# Recognition of Vibrio mannose-6-phosphate isomerase by a minibinder

A phenylalanine on a strand of Vibrio mannose-6-phosphate isomerase offers a partner both an aromatic ring to lean on and a backbone to pair with. A 67-residue minibinder, an extended loop followed by three helices, is modelled against this residue and its surroundings. All structures and binding effects described here are computed, not measured.

Target sequence: MTYSDLDSDLAQMAIKIPLKFGWNTMTQQHFLPMSNVIQTYAWGSDTSFSALLGIDNPENTPQAELWMGAHPNGCSHVTLNNEQVRLDQLIAANPVAVLSASIEQEYGELPYLFKVLAAKSALSIQVHPSKIQAEQGFAKEDREGIPRGSDTRNYRDPNHKPELVYALTRYQAMNGFRPHQEILSYFEALGIAELSEMVEGYQANQNAEGLERFFVGMLNLEGHKKEAALDKLLTYAQSQSGNETFELIVWLEQRYPGDIGLFAPLMLHVLTLEPGEAMFLHACTPHAYCQGTGLRSWPIQTMC

Starting binder: MSDDFYKVTINLPQDKEGIIKAALLLMAIRHIIMENDPTYEEIKELMDDAAENPQKYIDEFLDKVFN

Folding the sequences together gives this model.
Amino acid sequence: MTYSDLDSDLAQMAIKIPLKFGWNTMTQQHFLPMSNVIQTYAWGSDTSFSALLGIDNPENTPQAELWMGAHPNGCSHVTLNNEQVRLDQLIAANPVAVLSASIEQEYGELPYLFKVLAAKSALSIQVHPSKIQAEQGFAKEDREGIPRGSDTRNYRDPNHKPELVYALTRYQAMNGFRPHQEILSYFEALGIAELSEMVEGYQANQNAEGLERFFVGMLNLEGHKKEAALDKLLTYAQSQSGNETFELIVWLEQRYPGDIGLFAPLMLHVLTLEPGEAMFLHACTPHAYCQGTGLRSWPIQTMC
Amino acid sequence: MSDDFYKVTINLPQDKEGIIKAALLLMAIRHIIMENDPTYEEIKELMDDAAENPQKYIDEFLDKVFN
Repeated sequence: MTYSDLDSDLAQMAIKIPLKFGWNTMTQQHFLPMSNVIQTYAWGSDTSFSALLGIDNPENTPQAELWMGAHPNGCSHVTLNNEQVRLDQLIAANPVAVLSASIEQEYGELPYLFKVLAAKSALSIQVHPSKIQAEQGFAKEDREGIPRGSDTRNYRDPNHKPELVYALTRYQAMNGFRPHQEILSYFEALGIAELSEMVEGYQANQNAEGLERFFVGMLNLEGHKKEAALDKLLTYAQSQSGNETFELIVWLEQRYPGDIGLFAPLMLHVLTLEPGEAMFLHACTPHAYCQGTGLRSWPIQTMC
Repeated sequence: MSDDFYKVTINLPQDKEGIIKAALLLMAIRHIIMENDPTYEEIKELMDDAAENPQKYIDEFLDKVFN
């Protein structure tokens, strides 16, 4: 069974060409079908694309991501004059017409990839401590509206284009560090003796460096201290029914028992999107996907 | 507040046609961001306008890409 099956609406959806008629806008359209690549990474859902998008999956292959774009590892195809044409070749033949003049001039190619992401379960959380300060600085300057080419800009990494998400189902993720005092309030409420020295150290240094040292200390917990801290976390979380953050911790523990990352929802904002909600994310903000299916866009130039 | 993200509701049908429109709308928004390199405040305004007028952005994107 080829990917170009005509029964898959989303596989044919990306980049349709409407024909406008007169003054009543899009009352009649002609669409050129577009076939898109499905990445079959082992962590992919075997049901989400069929249930949500109508894409047949008779062999129950994992279907992790649907790629829409011109990336060489998963380039989309357009049906033009009853022939399949690679999207990258269509762009190369008519770059200004397909990309627009300004995108062609600045990038020379399609600089983004759209994905539908559908995982079986939450992915493990990894946040490298050495990036925390740079990511916070870049995000802060973007929020303050400092132009990335300005002489006053301190964090100018061009990989920091915003990411976009649109929820197809209830979609849950963790994104961006909570304010320092909010993080500390959680750990103070927990009262975990095994963490008290680290919490006190962070209380004394409520800044990016203090957060980094606290996070590294958490990641380095081993043996009895780790086990005791996690047991106390779970006992507390189970007592907090109705709190979205602690409910997420309980849900994650069922999938990742004993993982020190179960503390991450206390340090990162927990975000829940209902179907039809969209958001944009500041570039390179720490994040972790938890559950649900959504459309995402990625800048191609560098992967985080 | 939540300086790390901005959220809007986009009222599209939740069937397969609506999913296609949502994908096209996100492509349109992404294209504008790449083309104009807007500030985050300008992105918030763009997201608000796209949420109010999704078909406008879809139509403009398709015209730009294929005309």

Each design is compared with its parent, the best design so far. Mutations always refer to the binder.

## F5Y/K44Y

Binder F5, in the opening loop, rests on target L271, while K44 in helix 2 lies against that phenylalanine, target F280. The pair of mutations is predicted to be neutral, and the parent stays. Both tyrosines keep these contacts, Y5 also reaching target L281 and Y44 hydrogen-bonding to target H282. Losses elsewhere may offset the gains.

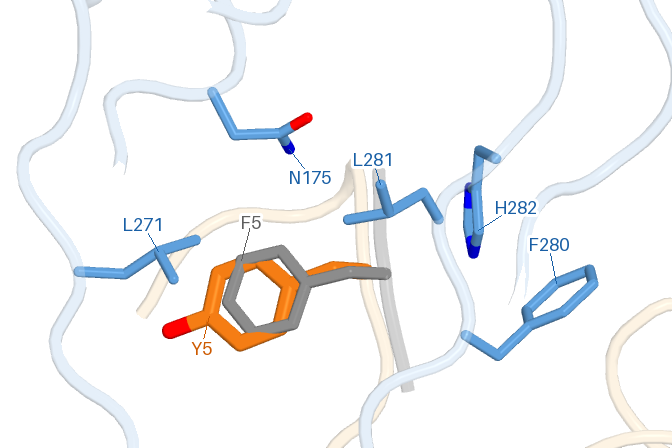
F5Y near target L271 and L281, with the old side chain gray, the new one orange and target residues blue. Here and below, any dashes link polar atoms that lie close in one sampled model; a bond that most other predictions lack is treated as absent in the text.

## I20F/L24Y/H31I

In helix 1, I20 grazes target K16, L24 has no steady partner, and H31 touches target I103 while hydrogen-bonding to target L99 and Y112. The mutations are predicted to be tolerated but are not kept. F20 meets target A14 and I15, Y24 target P18, and I31 target Y112. Added packing may merely replace the lost hydrogen bonds.

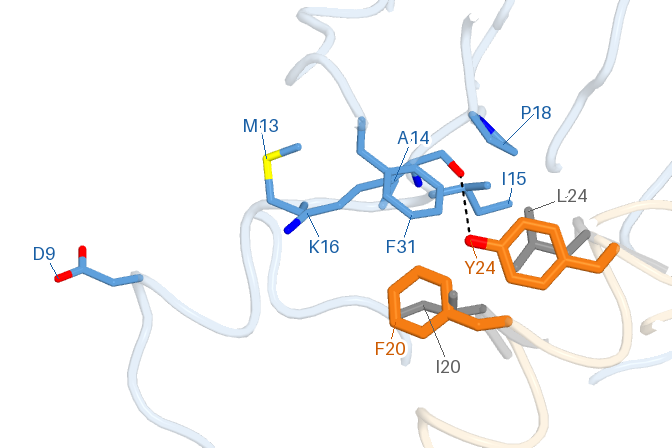
I20F/L24Y near target A14, I15 and P18.

## D4G/Q55E

Loop residue D4 pairs its backbone with that of target H282; Q55 in helix 3 makes no lasting contact. The predicted effect is positive, and this design becomes the parent. G4 keeps the pairing and adds a backbone hydrogen bond to target N175, while E55 stays free. Glycine's flexibility may help the loop settle, although neither mutation is tested alone.

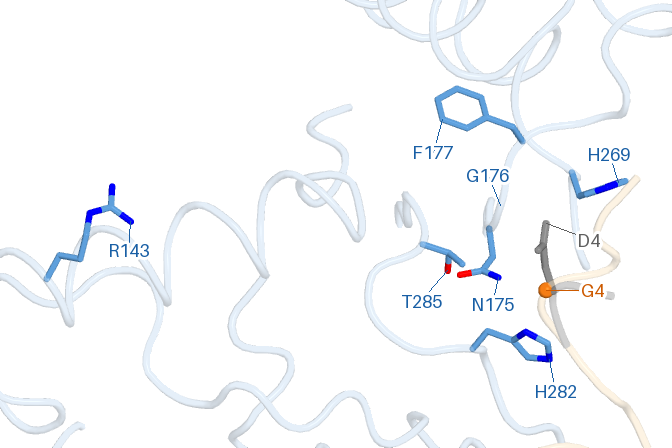
D4G near target N175 and H282.

## I20G/L62D

Neither I20 in helix 1 nor L62 in helix 3 steadily touches the target in this parent. The predicted effect is neutral, leaving the parent in place. G20 remains unengaged and D62 only brushes target H30 and F31, so there was probably little to lose.

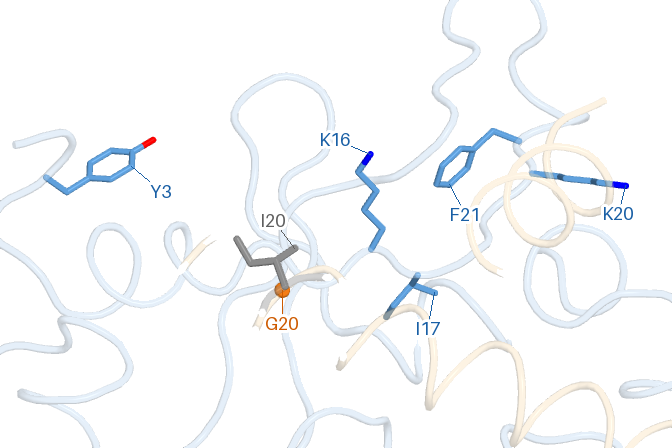
I20G near target K16, I17 and K20.

## M27Q/H31Q/D37G

In helix 1, M27 lies on target M13 and F114, and H31 on target I103. D37, in the following loop, forms a salt bridge with target K161. By the model, this design is more likely to bind, and it becomes the parent.

The binder shifts: both glutamines meet target Y112, Q27 retains target F114, and binder F5 gains target N175 and H269. The salt bridge disappears. Glutamine can lie against an aromatic ring while exposing its amide to water, and glycine may ease the turn, but their contributions cannot be separated.

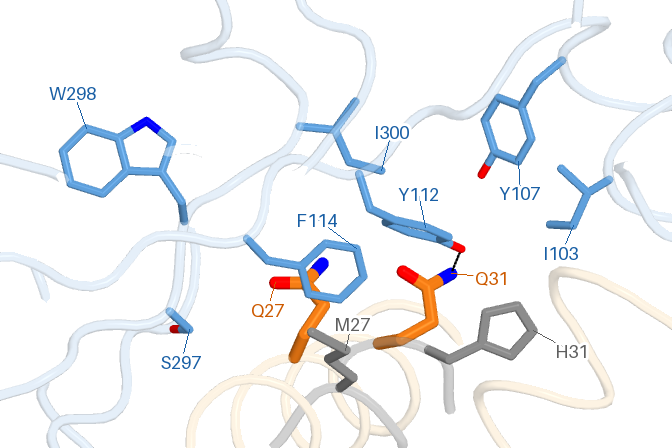
M27Q/H31Q near target Y112 and F114.

## V8I/I19V/V65T

Loop residue V8 pairs with target A278, and I19 in helix 1 nestles among target L52, L53, L168 and L295. V65 in helix 3 touches target Y112 and bonds through its backbone to target S100. The combination is predicted to be deleterious and is dropped. I8 preserves its contacts, but V19 loses target L52 and T65 loses part of the bonding to target S100. Either loss could be responsible.

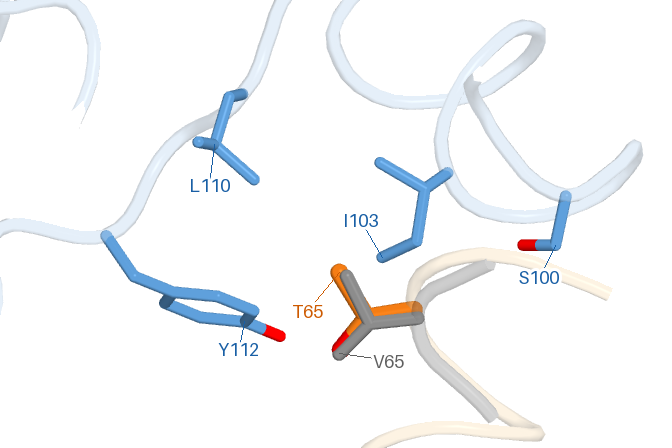
V65T near target S100 and Y112.

## Q14M/R30M

Loop residue Q14 touches target P275. R30 in helix 1 hydrogen-bonds to the backbone of target P162 and runs along target S297, W298 and P299. Here the predicted effect is negative, so the parent stands. In a shifted pose, M14 adds target Y166 and L168, and M30 meets target Y112, P162 and L164. Methionine cannot donate arginine's hydrogen bond, a plausible cost despite the new packing.

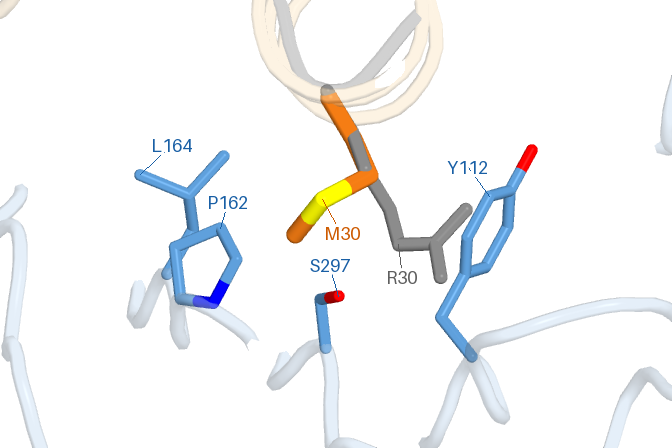
R30M near target Y112, P162 and L164, with the old binder superposed on the new pose.

## F5Y/L26W/D63E

F5 contacts target N175, H269, L271 and M279. L26 in helix 1 sits on target strand residues L164 to Y166, L295 and R296, while D63 in helix 3 skims target S100. The model makes this design less likely to bind, and it is set aside.

W26 bonds to the backbone of target L164 but leaves target L295 and R296. Y5 keeps only target L271 and M279, and E63 changes little. Since F5Y appeared in a tolerated design earlier, tryptophan's bulk is the likelier problem.

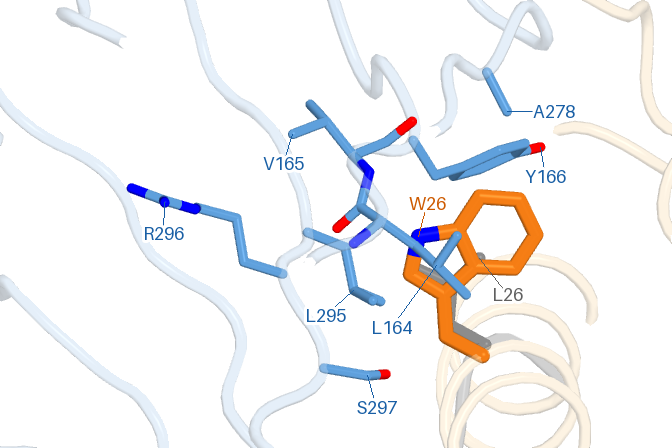
L26W near target L164, Y166 and L295.

## A22M/Y40H

A22 in helix 1 faces target Y166, and Y40 in helix 2 leans on target F280. These mutations are predicted to be strongly damaging and are discarded. M22 extends to target L295, H40 trades target F280 for a hydrogen bond to target H282, and binder I10 loses target Y166. Methionine may crowd a space suited to alanine, though histidine could share the blame.

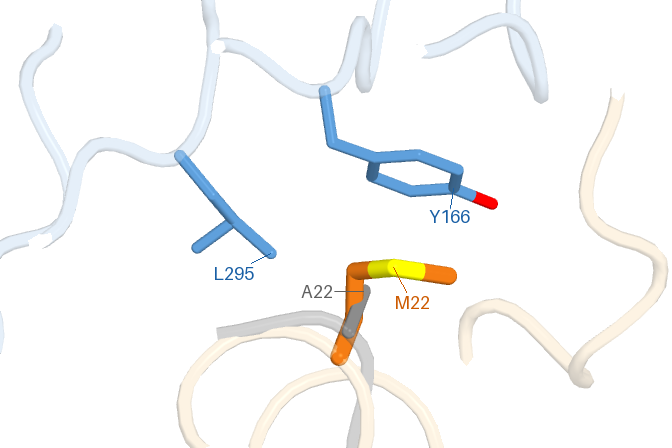
A22M near target Y166 and L295.

## I10D/D59N/F66Y

Loop residue I10 covers target Y166 and A278 and pairs with target G276. In helix 3, D59 is free, while F66 fits among target I17, P18, V98 and L110. This design is far less likely to bind, by the model, and goes no further. It has no reliable placement, so new contacts cannot be read. Putting aspartate's charge on a nonpolar patch is a likely cost, and the tyrosine may add to it.

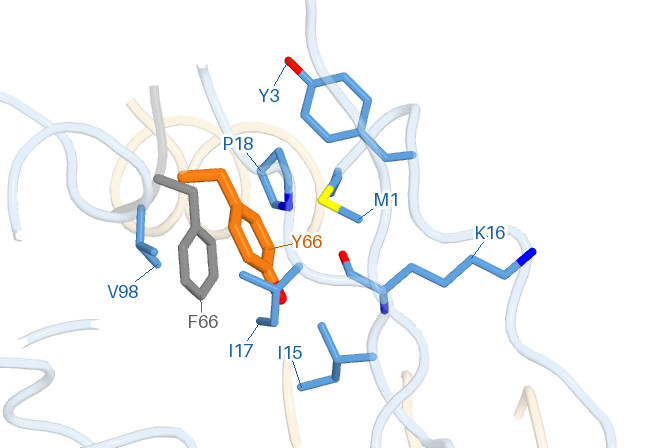
F66Y near target I17, P18 and V98, with the variant superposed on the parent's pose.

## D3E/R30M/Y40F

Loop residue D3 has no steady partner, R30 bonds to the backbone of target P162, and Y40 rests on target F280. The predicted effect is negative, and the parent is retained. E3 stays free and F40 keeps target F280, but the binder moves and M30 again lies on target Y112, P162 and L164. The recurrence points toward the loss of arginine.

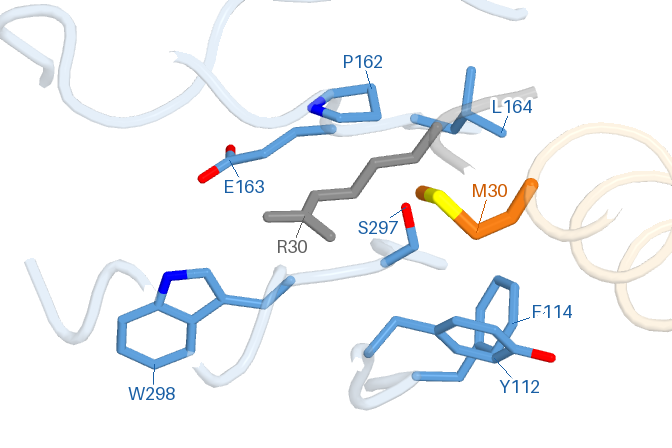
R30M near target Y112, P162 and L164.

## T39S/K64L

T39, in the loop before helix 2, makes no regular contact; K64 in helix 3 bonds through its backbone to target S100. Predicted to be deleterious, the pair is not adopted. Neither new residue holds the target, and the pose changes. The contacts do not explain why a new side chain should cost a backbone bond.

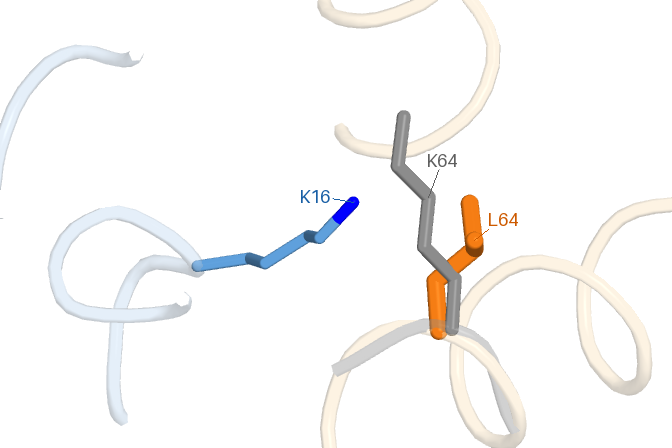
K64L with target K16, the old binder superposed on the new pose.

## K7H/I19L/V65A

Loop residue K7 bonds to the backbone of target T272 and touches target L273. I19 occupies the target's leucine cluster, and V65 adjoins target S100 and Y112. The predicted effect is strongly negative, and the parent remains. The model finds no dependable arrangement for the complex. Histidine's shorter reach, leucine's different branching and alanine's smaller surface could each contribute.

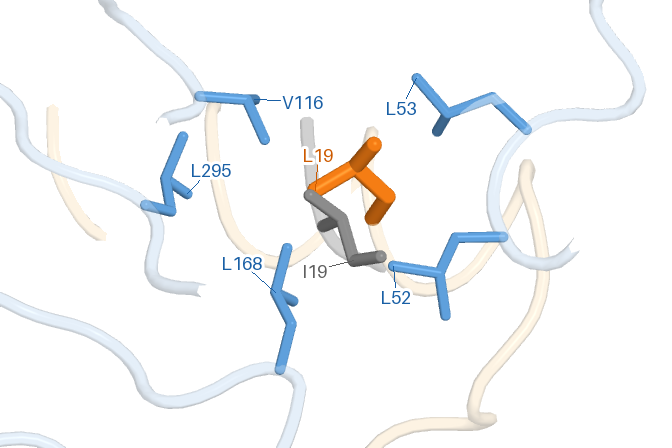
I19L among target L52, L53, L168 and L295.

## I19V/I20R/I43L

I19 sits among the same target leucines, its neighbour I20 touches target A14, and I43 in helix 2 meets target F280. The set is predicted to be damaging and is left behind. As the binder shifts, V19 touches only target L10 and L168, R20 hardly engages, and L43 contacts target P162 and F280. Valine again seems too short to fill the cluster, although it is not tested alone.

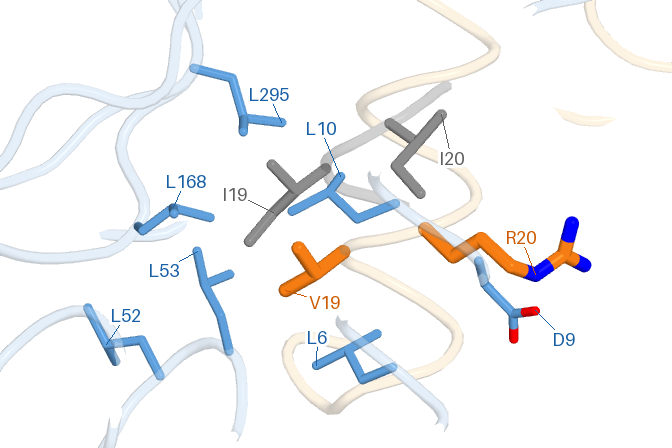
I19V/I20R near target L10, L53 and L168.

## Y40F/F66I

Y40 lies on target F280, and F66 occupies the nonpolar patch around target I17 and V98. Binding becomes less likely, by the model, so the parent is unchanged. In an altered pose, F40 touches target F280 and H282, whereas I66 abandons its patch for target H30. Isoleucine may be a poor substitute for the flat ring.

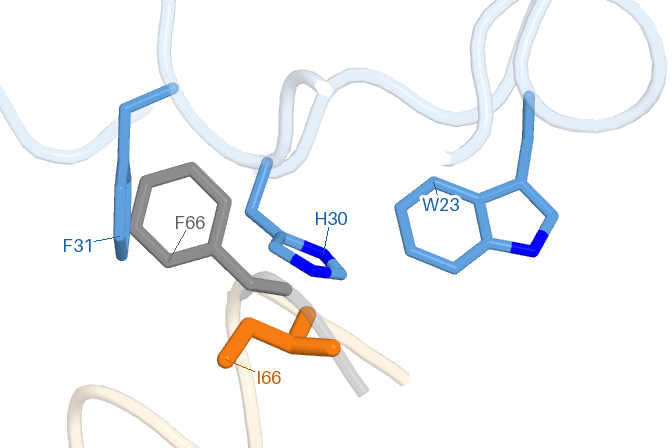
F66I near target H30 and F31, with the old binder superposed on the new pose.

## E17V/R30F/F66Y

E17 in helix 1 is unengaged, R30 bonds to target P162, and F66 holds its nonpolar patch. This combination is predicted to be deleterious and is not carried forward. The binder moves, with V17 still free, F30 on target Y112, L164 and S297, and Y66 displaced to target H30 and F31. The missing arginine bond and a hydroxyl ill suited to the patch are both plausible causes.

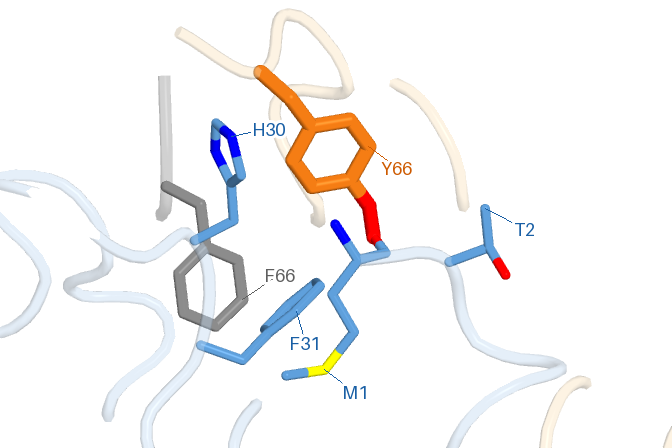
F66Y near target H30 and F31, with the old binder superposed on the new pose.

## Y40E/F61L

Y40 contacts target F280, while F61 in helix 3 lies against target Y112 and F114. The mutations are predicted to be tolerated, without displacing the parent. E40 turns to target H282, and L61 only grazes target F114. Neither binder ring appears essential, though a new bond from binder R30 to the backbone of target W298 may compensate.

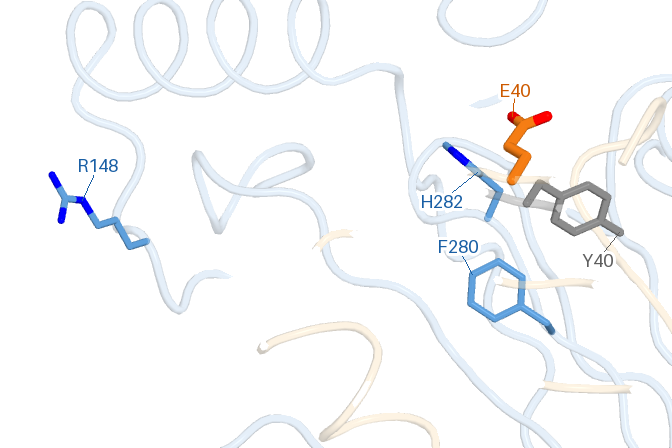
Y40E near target R148, F280 and H282.

## The final design: D4G/M27Q/H31Q/D37G/Q55E

The best design combines D4G/Q55E with M27Q/H31Q/D37G. By the model, it is far more likely to bind than the starting binder, and its interface is predicted with confidence.

Final sequence: MSDGFYKVTINLPQDKEGIIKAALLLQAIRQIIMENGPTYEEIKELMDDAAENPEKYIDEFLDKVFN

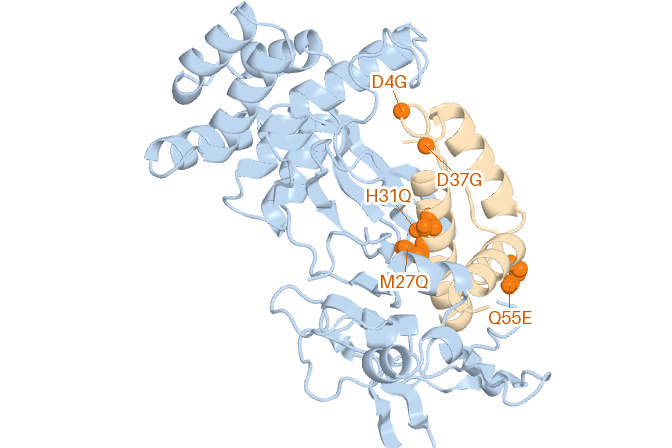
The final complex, with the target pale blue, the binder pale orange and side chains that differ from the start as orange spheres.

## What this target wants

The predictions favor an opening loop that pairs its backbone with target G276 and A278 and places nonpolar I10 on target Y166. Along helix 1, they favor isoleucine at 19 for the target's leucine cluster, small alanine at 22, leucine at 26, and arginine at 30 to reach the backbone of target P162. In helix 3, they favor keeping K64 and V65 beside target S100, and phenylalanine at 66 near target I17 and V98. Glutamines at binder positions 27 and 31 and loop glycines at 4 and 37 accompany the predicted gains, while positions 20, 40 and 61 accept some variation.

Because the mutations come in groups, each preference is an inference. Together, the predictions argue against charge at binder position 10, added bulk at 22 or 26, reshaped side chains at 19 or 66, and trading the hydrogen bond at 30 for nonpolar packing.